Mutations in an antibody Fv against a barstar family protein

The target was a barstar family protein from Sphingomonadaceae, possibly a single domain of a longer chain. The binder was an antibody Fv, made of a heavy and a light variable domain.

Target sequence: MRTIELDASNWRSFPDFYEALLAGLGAPDWHGRNLDALIDSMVYGGINTIERPFRIQVIGVATAGKDAVDELRNAIVALVEEGAECVISGDCASIEIGPAGKAD

Starting Fv: VH: EVQLVESGGGLVKPGGSLKLSCAASGFTVSKYFMSWVRQTPEKRLEWVAMIKKHRGKKYYPDSVKGRFTISRDNAKNTLYLQMSSLRSEDTAMYYCARDNAHPPGEYWGQGTLVTVSS VL: DIQMTQSPASQSASLGESVTITCLASQTISRNLAWYQQKPGKSPQLLIYAASYLVDGVPSRFSGSGSGTKFSFKISSLQAEDFVSYYCQQYLSYPYTFGGGTKLEIK

Predicted structure:
């Protein structure tokens, strides 16, 4: 399983979250910077260089700006609703998108 | 060829109900984010419902929440908008739209007119 | 809710001129902004998304710019078919919201 590490320690606002995550996923420039776009590309695939299964490991969350951390939490909630396994605790967060299900 | 065809509009009294349909062709509705957008007589565009692909989670603005319900029938490849407790301010042209989240609003139907009047 | 303030509400211009339409968001929306054209009696058509990305087949005289809270839409060298209505839309978060529209009229 490929793991992509993001350092959140210098994120100030929610656009910093999207910029870091989308760069890590190898997203095209036209990718939306919103939760629906993340679901489309991360869960359903066919858009980013990185395809499921993969893990996003975020470090430095405790020193990130509140606005950026709030959007990370929003993304986790949305991804969990789509079947992702996510944890956020202390200075770290983890998002795991397993293999595509045969019933998806 | 992607096509969206709305139907079911008409005249209805305040407090009444109406169900709009959007027949889709050229794609599978459950594989896309689908929306209803209305245009008032004053030409304002207002998003009124979204259903997400796959799990079908639904979203509404406060102005229609509790009164409107978006749904789809995958066997008929059709999107619906069930409207109840209609008010005069709900008078509008109602469009269905196929969204892709990168942008919204890739394809729109021609619309169906709903008039709420005594 | 994110409010989109679009200006002007109407604009007169001559063929061959350039016009600029502005949308202001009540909070940052990053680049989650789309521009639509609407001809009389027709549904809206998407022209631009991600603030500046032209939909395939849209003429290059249309352009968009901006990020954060202020966005501009420009038509260079106006053609007769361009004198219709235009709307911006944010798609950062629900509810998605539109600007009030701009009707472009030939002088």
């Amino acid at each position: 399983m490929r793991t992509i590490e993001l350092d959140a320690s210098n994120w100030r606002s929610f656009p910093d979250f999207y910029e870091a995550l989308l760069a890590g996923l190898g997203a095209p420039d036209w990718h939306g910077r919103n939760l629906d776009a993340l679901i489309d590309s991360m869960v359903y695939g066919g858009i980013n260089t990185i395809e499921r299964p993969f893990r996003i490991q975020v470090i430095g969350v405790a020193t990130a700006g509140k606005d950026a951390v709030d959007e990370l939490r929003n993304a986790i909630v949305a991804l969990v609703e789509e079947g992702a396994e996510c944890v956020i605790s202390g200075d770290c967060a983890s998002i795991e998108i397993g293999p595509a299900g045969k019933a998806d | 060829e992607v096509q969206l065809v709305e139907s079911g509009g008409g005249l209805v009294k305040p407090g009444g109900s109406l169900k709009l349909s959007c027949a889709a062709s050229g794609f599978t509705v459950s594989k896309y984010f689908m929306s209803w957008v209305r245009q008032t007589p004053e030409k304002r565009l207002e998003w009124v419902a979204m259903i997400k692909k796959h799990r079908g989670k639904k979203y509404y603005p406060d102005s229609v929440k509790g009164r409107f319900t978006i749904s789809r029938d995958n066997a008929k490849n059709t999107l619906y908008l069930q409207m109840s407790s209609l008010r005069s301010e709900d008078t509008a042209m109602y469009y269905c739209a196929r969204d892709n989240a990168h942008p919204p609003g890739e394809y729109w139907g021609q619309g169906t007119l709903v008039t709420v009047s005594s | 809710d994110i409010q989109m303030t679009q200006s002007p509400a109407s604009q007169s211009a001559s063929l061959g001129e350039s016009v600029t339409i502005t949308c202001l968001a009540s909070q940052t929306i990053s680049r989650n902004l789309a521009w639509y054209q609407q001809k009389p009696g027709k549904s809206p058509q998407l022209l631009i998304y991600a603030a500046s990305y032209l939909v395939d087949g849209v003429p290059s005289r249309f352009s968009g710019s901006g990020s954060g809270t202020k966005f501009s839409f420009k038509i260079s060298s106006l053609q007769a078919e361009d004198f219709v209505s235009y709307y911006c839309q944010q798609y950062l978060s629900y509810p998605y919201t539109f600007g009030g529209g701009t009707k472009l009229e030939i002088k």

Nobody measured binding here, and every structure and outcome described came from a computational prediction. Antibody residues carry the prefix H: for the heavy chain or L: for the light chain, and target residues have no prefix. Numbering runs sequentially along each chain and follows no antibody scheme.

The site centered on a target loop, D29 to N34, and the helical stretch after it, which presented D36, A37, D40 and Y44. To one side lay F14, P15 and E19, and to the other E81 and E82. It was a largely acidic surface, interrupted by the positive charge of R33 and the aromatic rings of F14, W30 and Y44.

In the starting model, CDR-H2 met the acidic helix, with H:K52 salt-bridged to D36 and H:K53 to D40. From CDR-H3, H:H102 lay among W30, H31, A37 and I47 and hydrogen-bonded to D40 and the G32 backbone. The light chain covered F14 and much of the loop, and also reached D36 through L:Y94 and L:Y96. Each mutant was built on the best design so far and compared with it.

1. L:Y94F, in CDR-L3, was predicted to be tolerated, with no real change in rank. The tyrosine had hydrogen-bonded to D36, whereas phenylalanine, lacking the hydroxyl, made no steady contact with the target. That bond was apparently dispensable, perhaps because D36 had other partners in H:K52 and L:Y96. The starting design was kept.

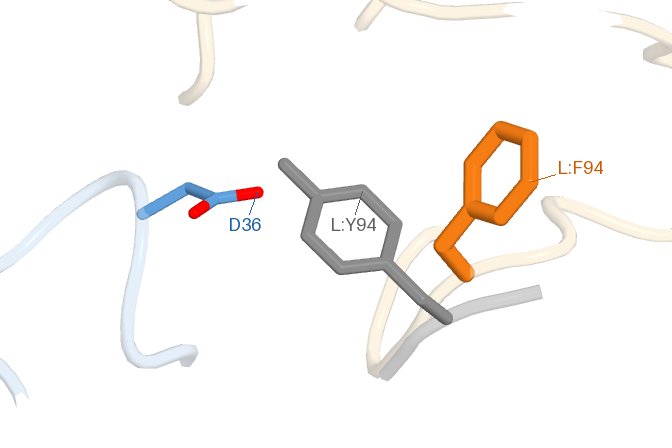
L:Y94F beside target D36, with the old side chain in gray, the new one in orange and target residues in blue. These views use one predicted model apiece and draw its polar contacts as dashes; the text counts only contacts that most of the models share.

2. H:A101P, in CDR-H3, ranked higher and became the best design so far. Alanine had rested against D36 and A37. Proline kept those contacts, extended to D40 and gained a backbone hydrogen bond to N34. Elsewhere, L:R31 formed a salt bridge with D29, while L:Y96 lost its bond to D36. Proline restricts the backbone, so it may have held the loop in a shape that presented a carbonyl to N34.

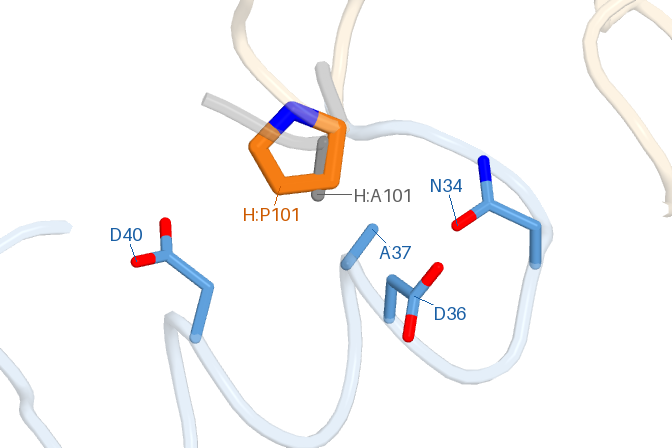
H:A101P with target N34, D36, A37 and D40.

3. The calculation disfavored H:P101V, and proline stayed. Valine still touched D36 and A37 but gave up the contact with D40 and the backbone bond to N34. L:S30 also came away from P15. In return, H:H102 gained contacts with D40 and the A37 backbone, and L:Y96 recovered its bond to D36. These evidently did not compensate, which suggested that the local fit around N34 mattered more.

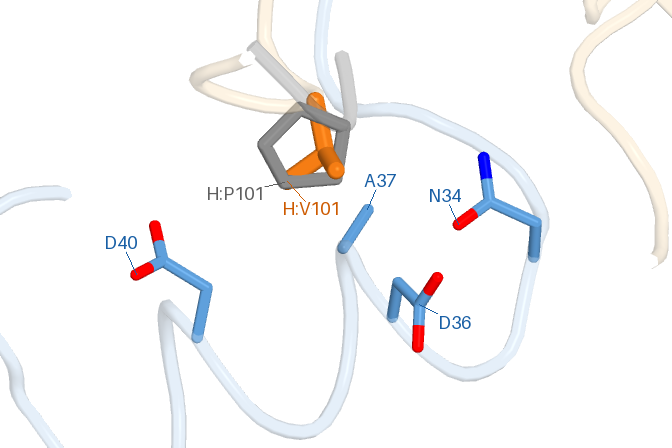
H:P101V with target N34, D36, A37 and D40.

4. H:P101Y was predicted to be severely damaging and was discarded. Tyrosine touched only D36, and the bond to N34 was gone. The disturbance spread: H:H102 lost its hydrogen bond to the G32 backbone, and L:R31 lost its hold on D29. New contacts appeared at the edge, H:R55 with E82 and H:K57 with E81, and L:Y96 bonded to D36 again. The large ring had probably shifted the Fv away from the central loop.

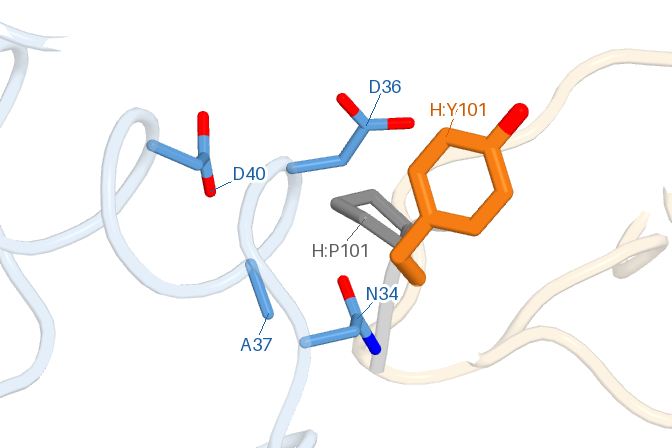
H:P101Y with target N34, D36, A37 and D40.

5. L:S30D, in CDR-L1, was favored by the calculation and joined H:A101P in the best design so far. Serine had lain against F14 and P15. Aspartate did the same and also formed a salt bridge with R33, a positive residue that had been facing the like charge of L:R31. Giving R33 a counter-charge was the likely benefit. L:R31 now leaned on R33 and let go of D29, and L:Y96 regained D36. The backbone bond from H:P101 to N34 disappeared, so a design could improve without it.

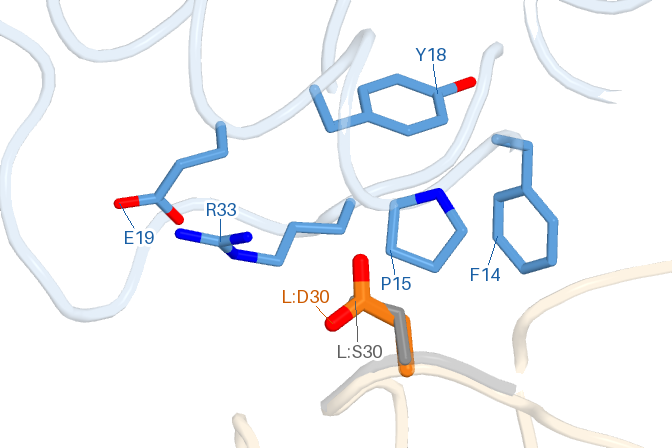
L:S30D with target F14, P15, Y18, E19 and R33.

6. H:P101I left the ranking essentially unchanged and was not adopted. Isoleucine sat against D36 and A37, just as proline did in this background. The contrast with the chemically similar valine was instructive. Valine had replaced a proline that bonded to N34, whereas here there was no such bond to lose, which may explain the milder result.

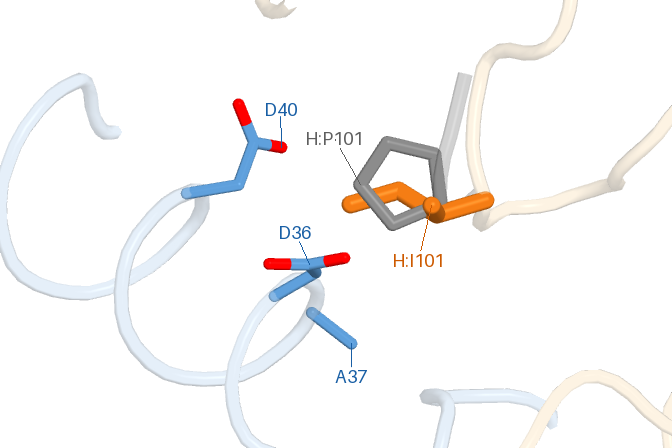
H:P101I with target D36, A37 and D40.

7. With L:N32W, in CDR-L1, the design ranked far lower, and asparagine was retained. The asparagine had fitted against R33 and hydrogen-bonded to both the R33 backbone and N34. The mutant could not be placed on the target with any confidence, so its contacts were unknown. A small amide can donate and accept hydrogen bonds in a confined space, and the bulky indole presumably could neither fit there nor replace those bonds.

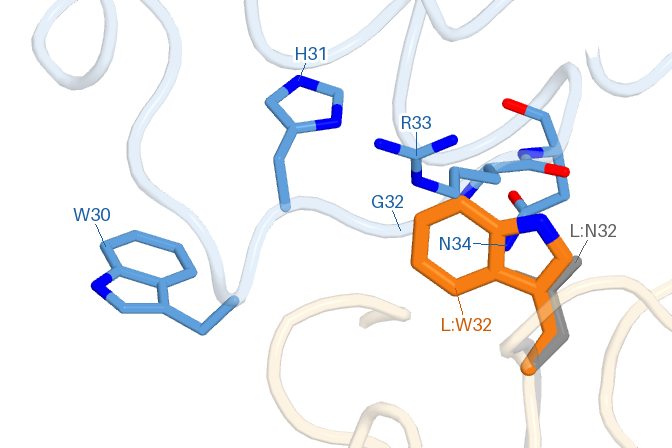
L:N32W, laid onto the pose of the earlier design, with target W30, H31, G32, R33 and N34.

8. L:T28G, also in CDR-L1, was predicted to be tolerated but offered no gain, so threonine stayed. Threonine had leaned on F14, and glycine only grazed it. The contact seemed to be worth little, possibly because L:D30 and L:L92 also lay against that ring.

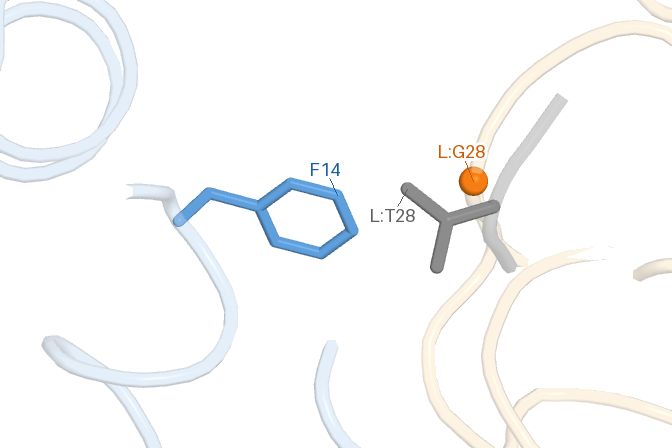
L:T28G with target F14.

9. The calculation neither favored nor disfavored H:P101L, and it was not carried forward. Leucine reproduced the contacts of proline with D36 and A37. L:Y94 drew closer to D36, while H:K53 lost touch with Y44. As with isoleucine, a larger aliphatic side chain seemed acceptable in a background where this position was not bonded to N34.

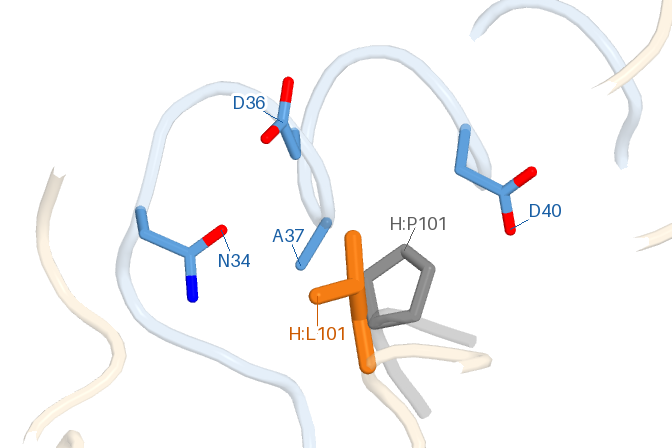
H:P101L with target N34, D36, A37 and D40.

10. H:F33H in CDR-H1 and L:L92S in CDR-L3, made together, ranked about level with the best design so far and were set aside. The phenylalanine had contacted D36, and the leucine F14 and N34. Both replacements made only glancing contact with those residues. Meanwhile H:P101 recovered its backbone bond to N34, L:Y53 hydrogen-bonded to D29, and L:Y96 lost D36. Gains and losses may have canceled, and the effects of the two mutations could not be separated.

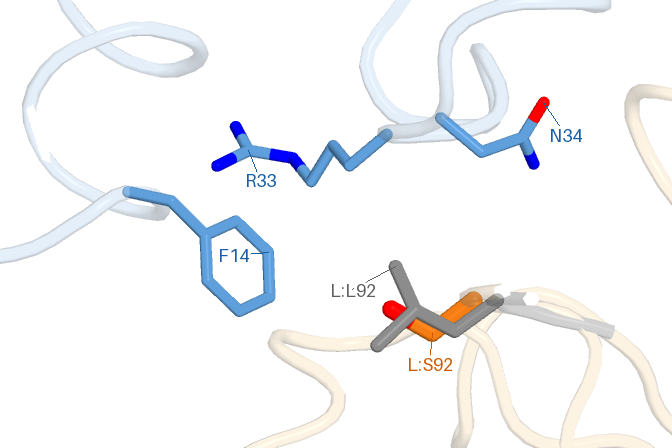
L:L92S with target F14, R33 and N34.

11. H:N100Q, in CDR-H3, made no appreciable difference to the ranking, and asparagine was kept. It had only brushed D40, and the longer glutamine brushed N34 instead. Neither amide engaged the target firmly, which was consistent with the neutral result.

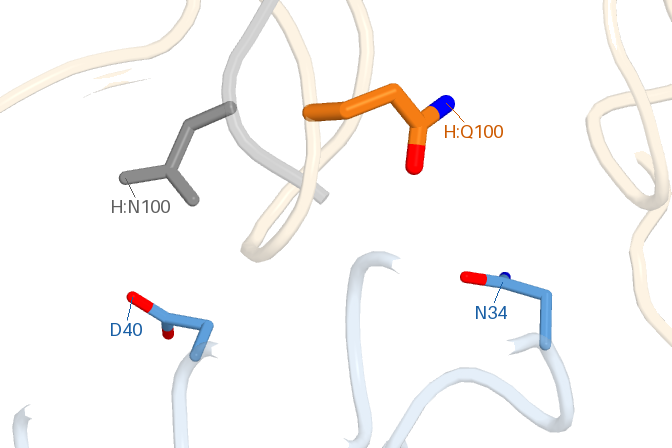
H:N100Q with target N34 and D40.

12. The pair L:R31Y and L:Y49W, in CDR-L1 and the framework respectively, was predicted to be tolerated, without an advantage, and was not kept. In this background L:R31 had a salt bridge with E19 but also pressed against the like-charged R33. Tyrosine kept the contact with R33 while removing both the attraction and the repulsion, possibly an even trade. Tryptophan lay against W30 as L:Y49 had, and the larger ring found no new partner.

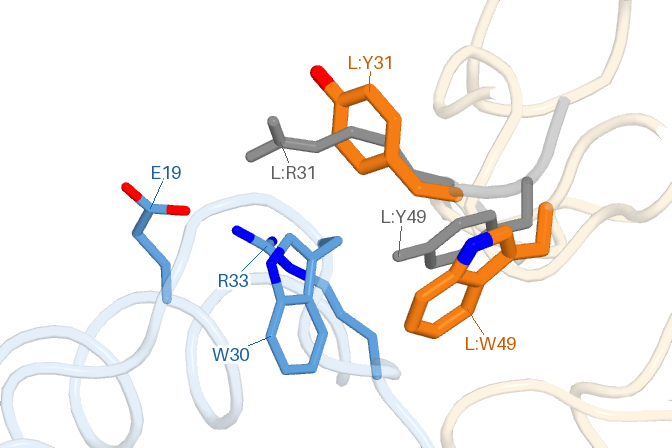
L:R31Y and L:Y49W with target E19, W30 and R33.

13. H:F33L in CDR-H1, combined with H:P103R in CDR-H3, was predicted to be advantageous, and both entered the best design so far. Direct contacts did not explain the gain. Leucine lost the contact that phenylalanine had made with D36, and neither proline nor arginine at H:103 touched the target steadily. Elsewhere, H:P101 regained its backbone bond to N34 and L:Y96 lost its bond to D36. A subtle reshaping of CDR-H3, or extra positive charge near an acidic target, could have helped, but neither mutation was tested alone.

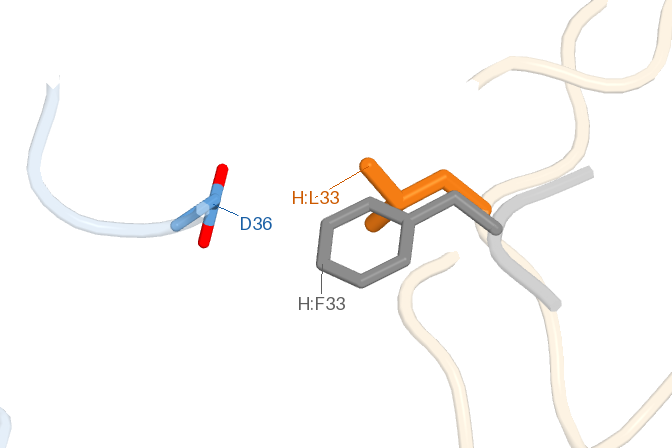
H:F33L with target D36.

14. H:P101G ranked much the same as its parent, and proline remained. Glycine gave up the side-chain contacts with D36, A37 and D40 but preserved the backbone bond to N34. H:H102 settled against D40 and L:Y96 bonded to D36, while L:R31 came off R33. That the whole side chain could go suggested that backbone placement counted for more here than nonpolar contact or rigidity as such.

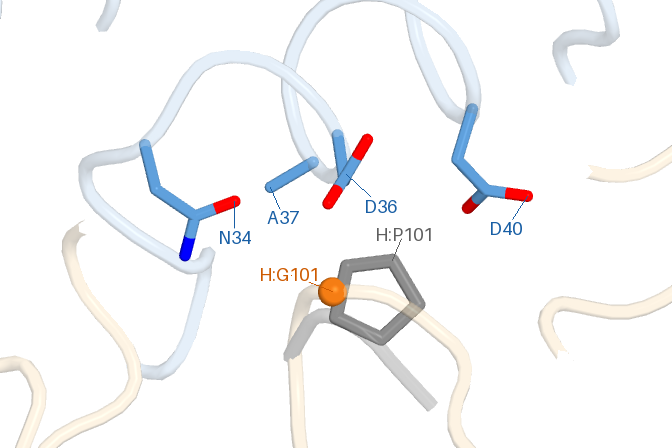
H:P101G with target N34, D36, A37 and D40.

15. H:P101L, made again in the newer background, was strongly disfavored by the calculation and was dropped. Leucine touched D36, A37 and D40 as proline had, but the backbone bond to N34 was lost. The same mutation had been neutral in mutant 9, whose parent lacked that bond. Across the series, replacing proline was costly whenever it broke the bond and neutral otherwise. One hydrogen bond seemed too little to explain so large a drop, so it may have been the sign of a well-seated loop.

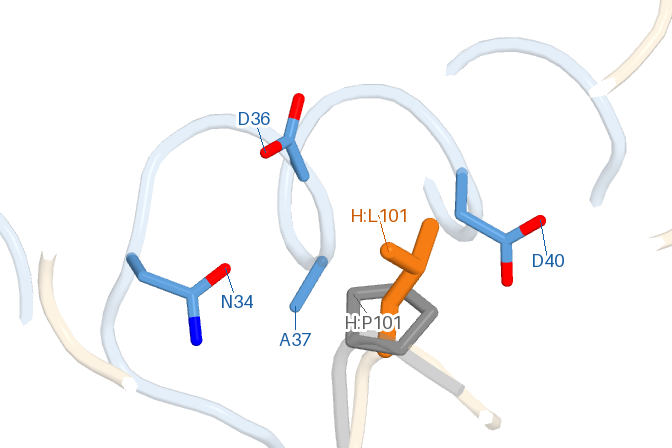
H:P101L in the newer background, with target N34, D36, A37 and D40.

16. For H:K53L, in CDR-H2, the prediction was neutral, and lysine stayed. Lysine had formed a salt bridge with D40 and lain along Y44, while leucine made no lasting contact. Losing both had surprisingly little effect. Exposed salt bridges often contribute little because water competes for the charges, and H:H102 gave D40 another partner.

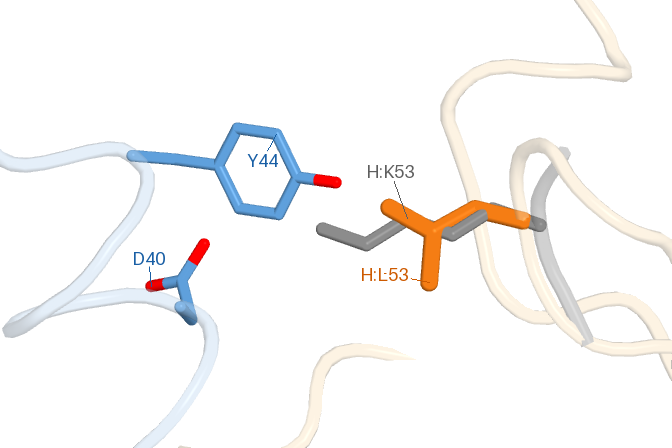
H:K53L with target D40 and Y44.

17. L:T28Y together with L:Y94R ranked lower, and neither was carried forward. Tyrosine at L:28 reached P15 as well as F14, arginine at L:94 turned a hydrogen bond with D36 into a salt bridge, and L:Y96 bonded to D36 again. However, L:R31 lost contact with R33 and L:A50 with W30. The longer side chains may have eased the light chain off the target loop, though the penalty could not be assigned to either one.

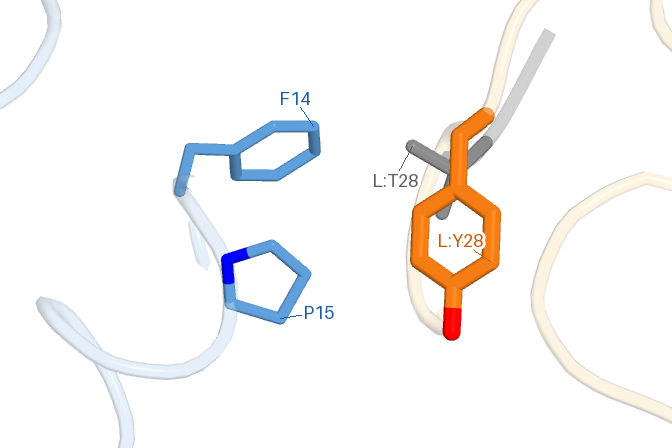
L:T28Y with target F14 and P15.

18. L:R31S was predicted to be tolerated, leaving the best design so far unchanged. Arginine had lain against R33 despite their like charges, and serine hardly reached it. Relief of the repulsion may have offset the lost contact. Together with the earlier tyrosine mutant, this suggested that the position did not need arginine.

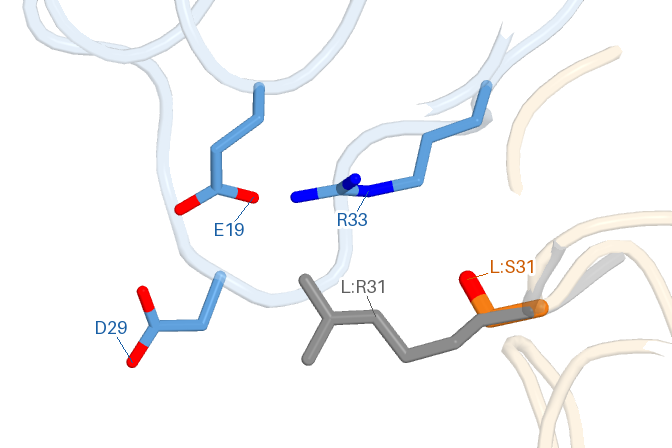
L:R31S with target E19, D29 and R33.

The best design overall was the one from mutant 13, carrying H:F33L, H:A101P, H:P103R and L:S30D. It ranked far higher than the starting Fv, and its interface was predicted with confidence.

Final Fv: VH: EVQLVESGGGLVKPGGSLKLSCAASGFTVSKYLMSWVRQTPEKRLEWVAMIKKHRGKKYYPDSVKGRFTISRDNAKNTLYLQMSSLRSEDTAMYYCARDNPHRPGEYWGQGTLVTVSS VL: DIQMTQSPASQSASLGESVTITCLASQTIDRNLAWYQQKPGKSPQLLIYAASYLVDGVPSRFSGSGSGTKFSFKISSLQAEDFVSYYCQQYLSYPYTFGGGTKLEIK

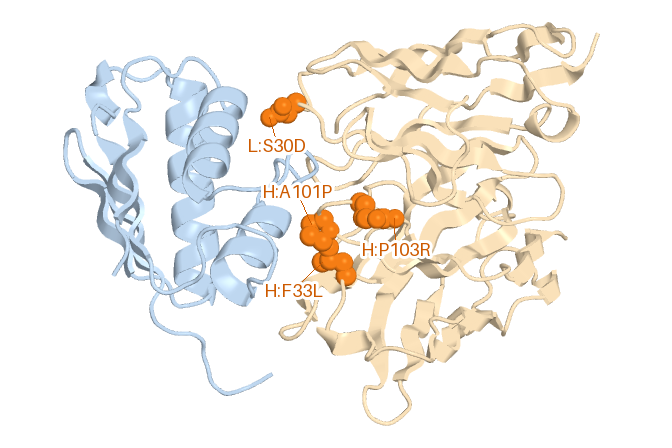
The final complex, with the target in pale blue, the Fv in pale orange and the side chains that differ from the start as orange spheres.

The predictions favored a binder that fitted closely to the target's central loop and the adjoining helix. In CDR-L1 that meant an acidic side chain at L:30 to pair with R33, and keeping the small amide of L:N32 against R33 and N34. In CDR-H3 it meant proline at H:101, or glycine in the final background, with the backbone placed to bond to N34. H:F33L and H:P103R were favored as a pair, for reasons that remained unclear.

The modelled interface also rested on H:H102 reaching G32 and D40, on H:K52 pairing with D36, and on L:Y49, L:A50 and L:Y53 covering W30. These contacts suited a hydrogen-bonding ring, a positive charge and a largely aromatic surface, respectively, but their importance was not isolated. L:T28, L:R31, L:Y94, H:K53 and H:N100 each accepted a substitution with little predicted effect.

The calculation argued against large aromatic residues at L:32 or H:101, against valine or leucine at H:101 where they broke the bond to N34, and against enlarging L:28 and L:94 together. Extra contacts at the rim, even salt bridges to this acidic target, were not favored when they came with a looser hold on the central loop.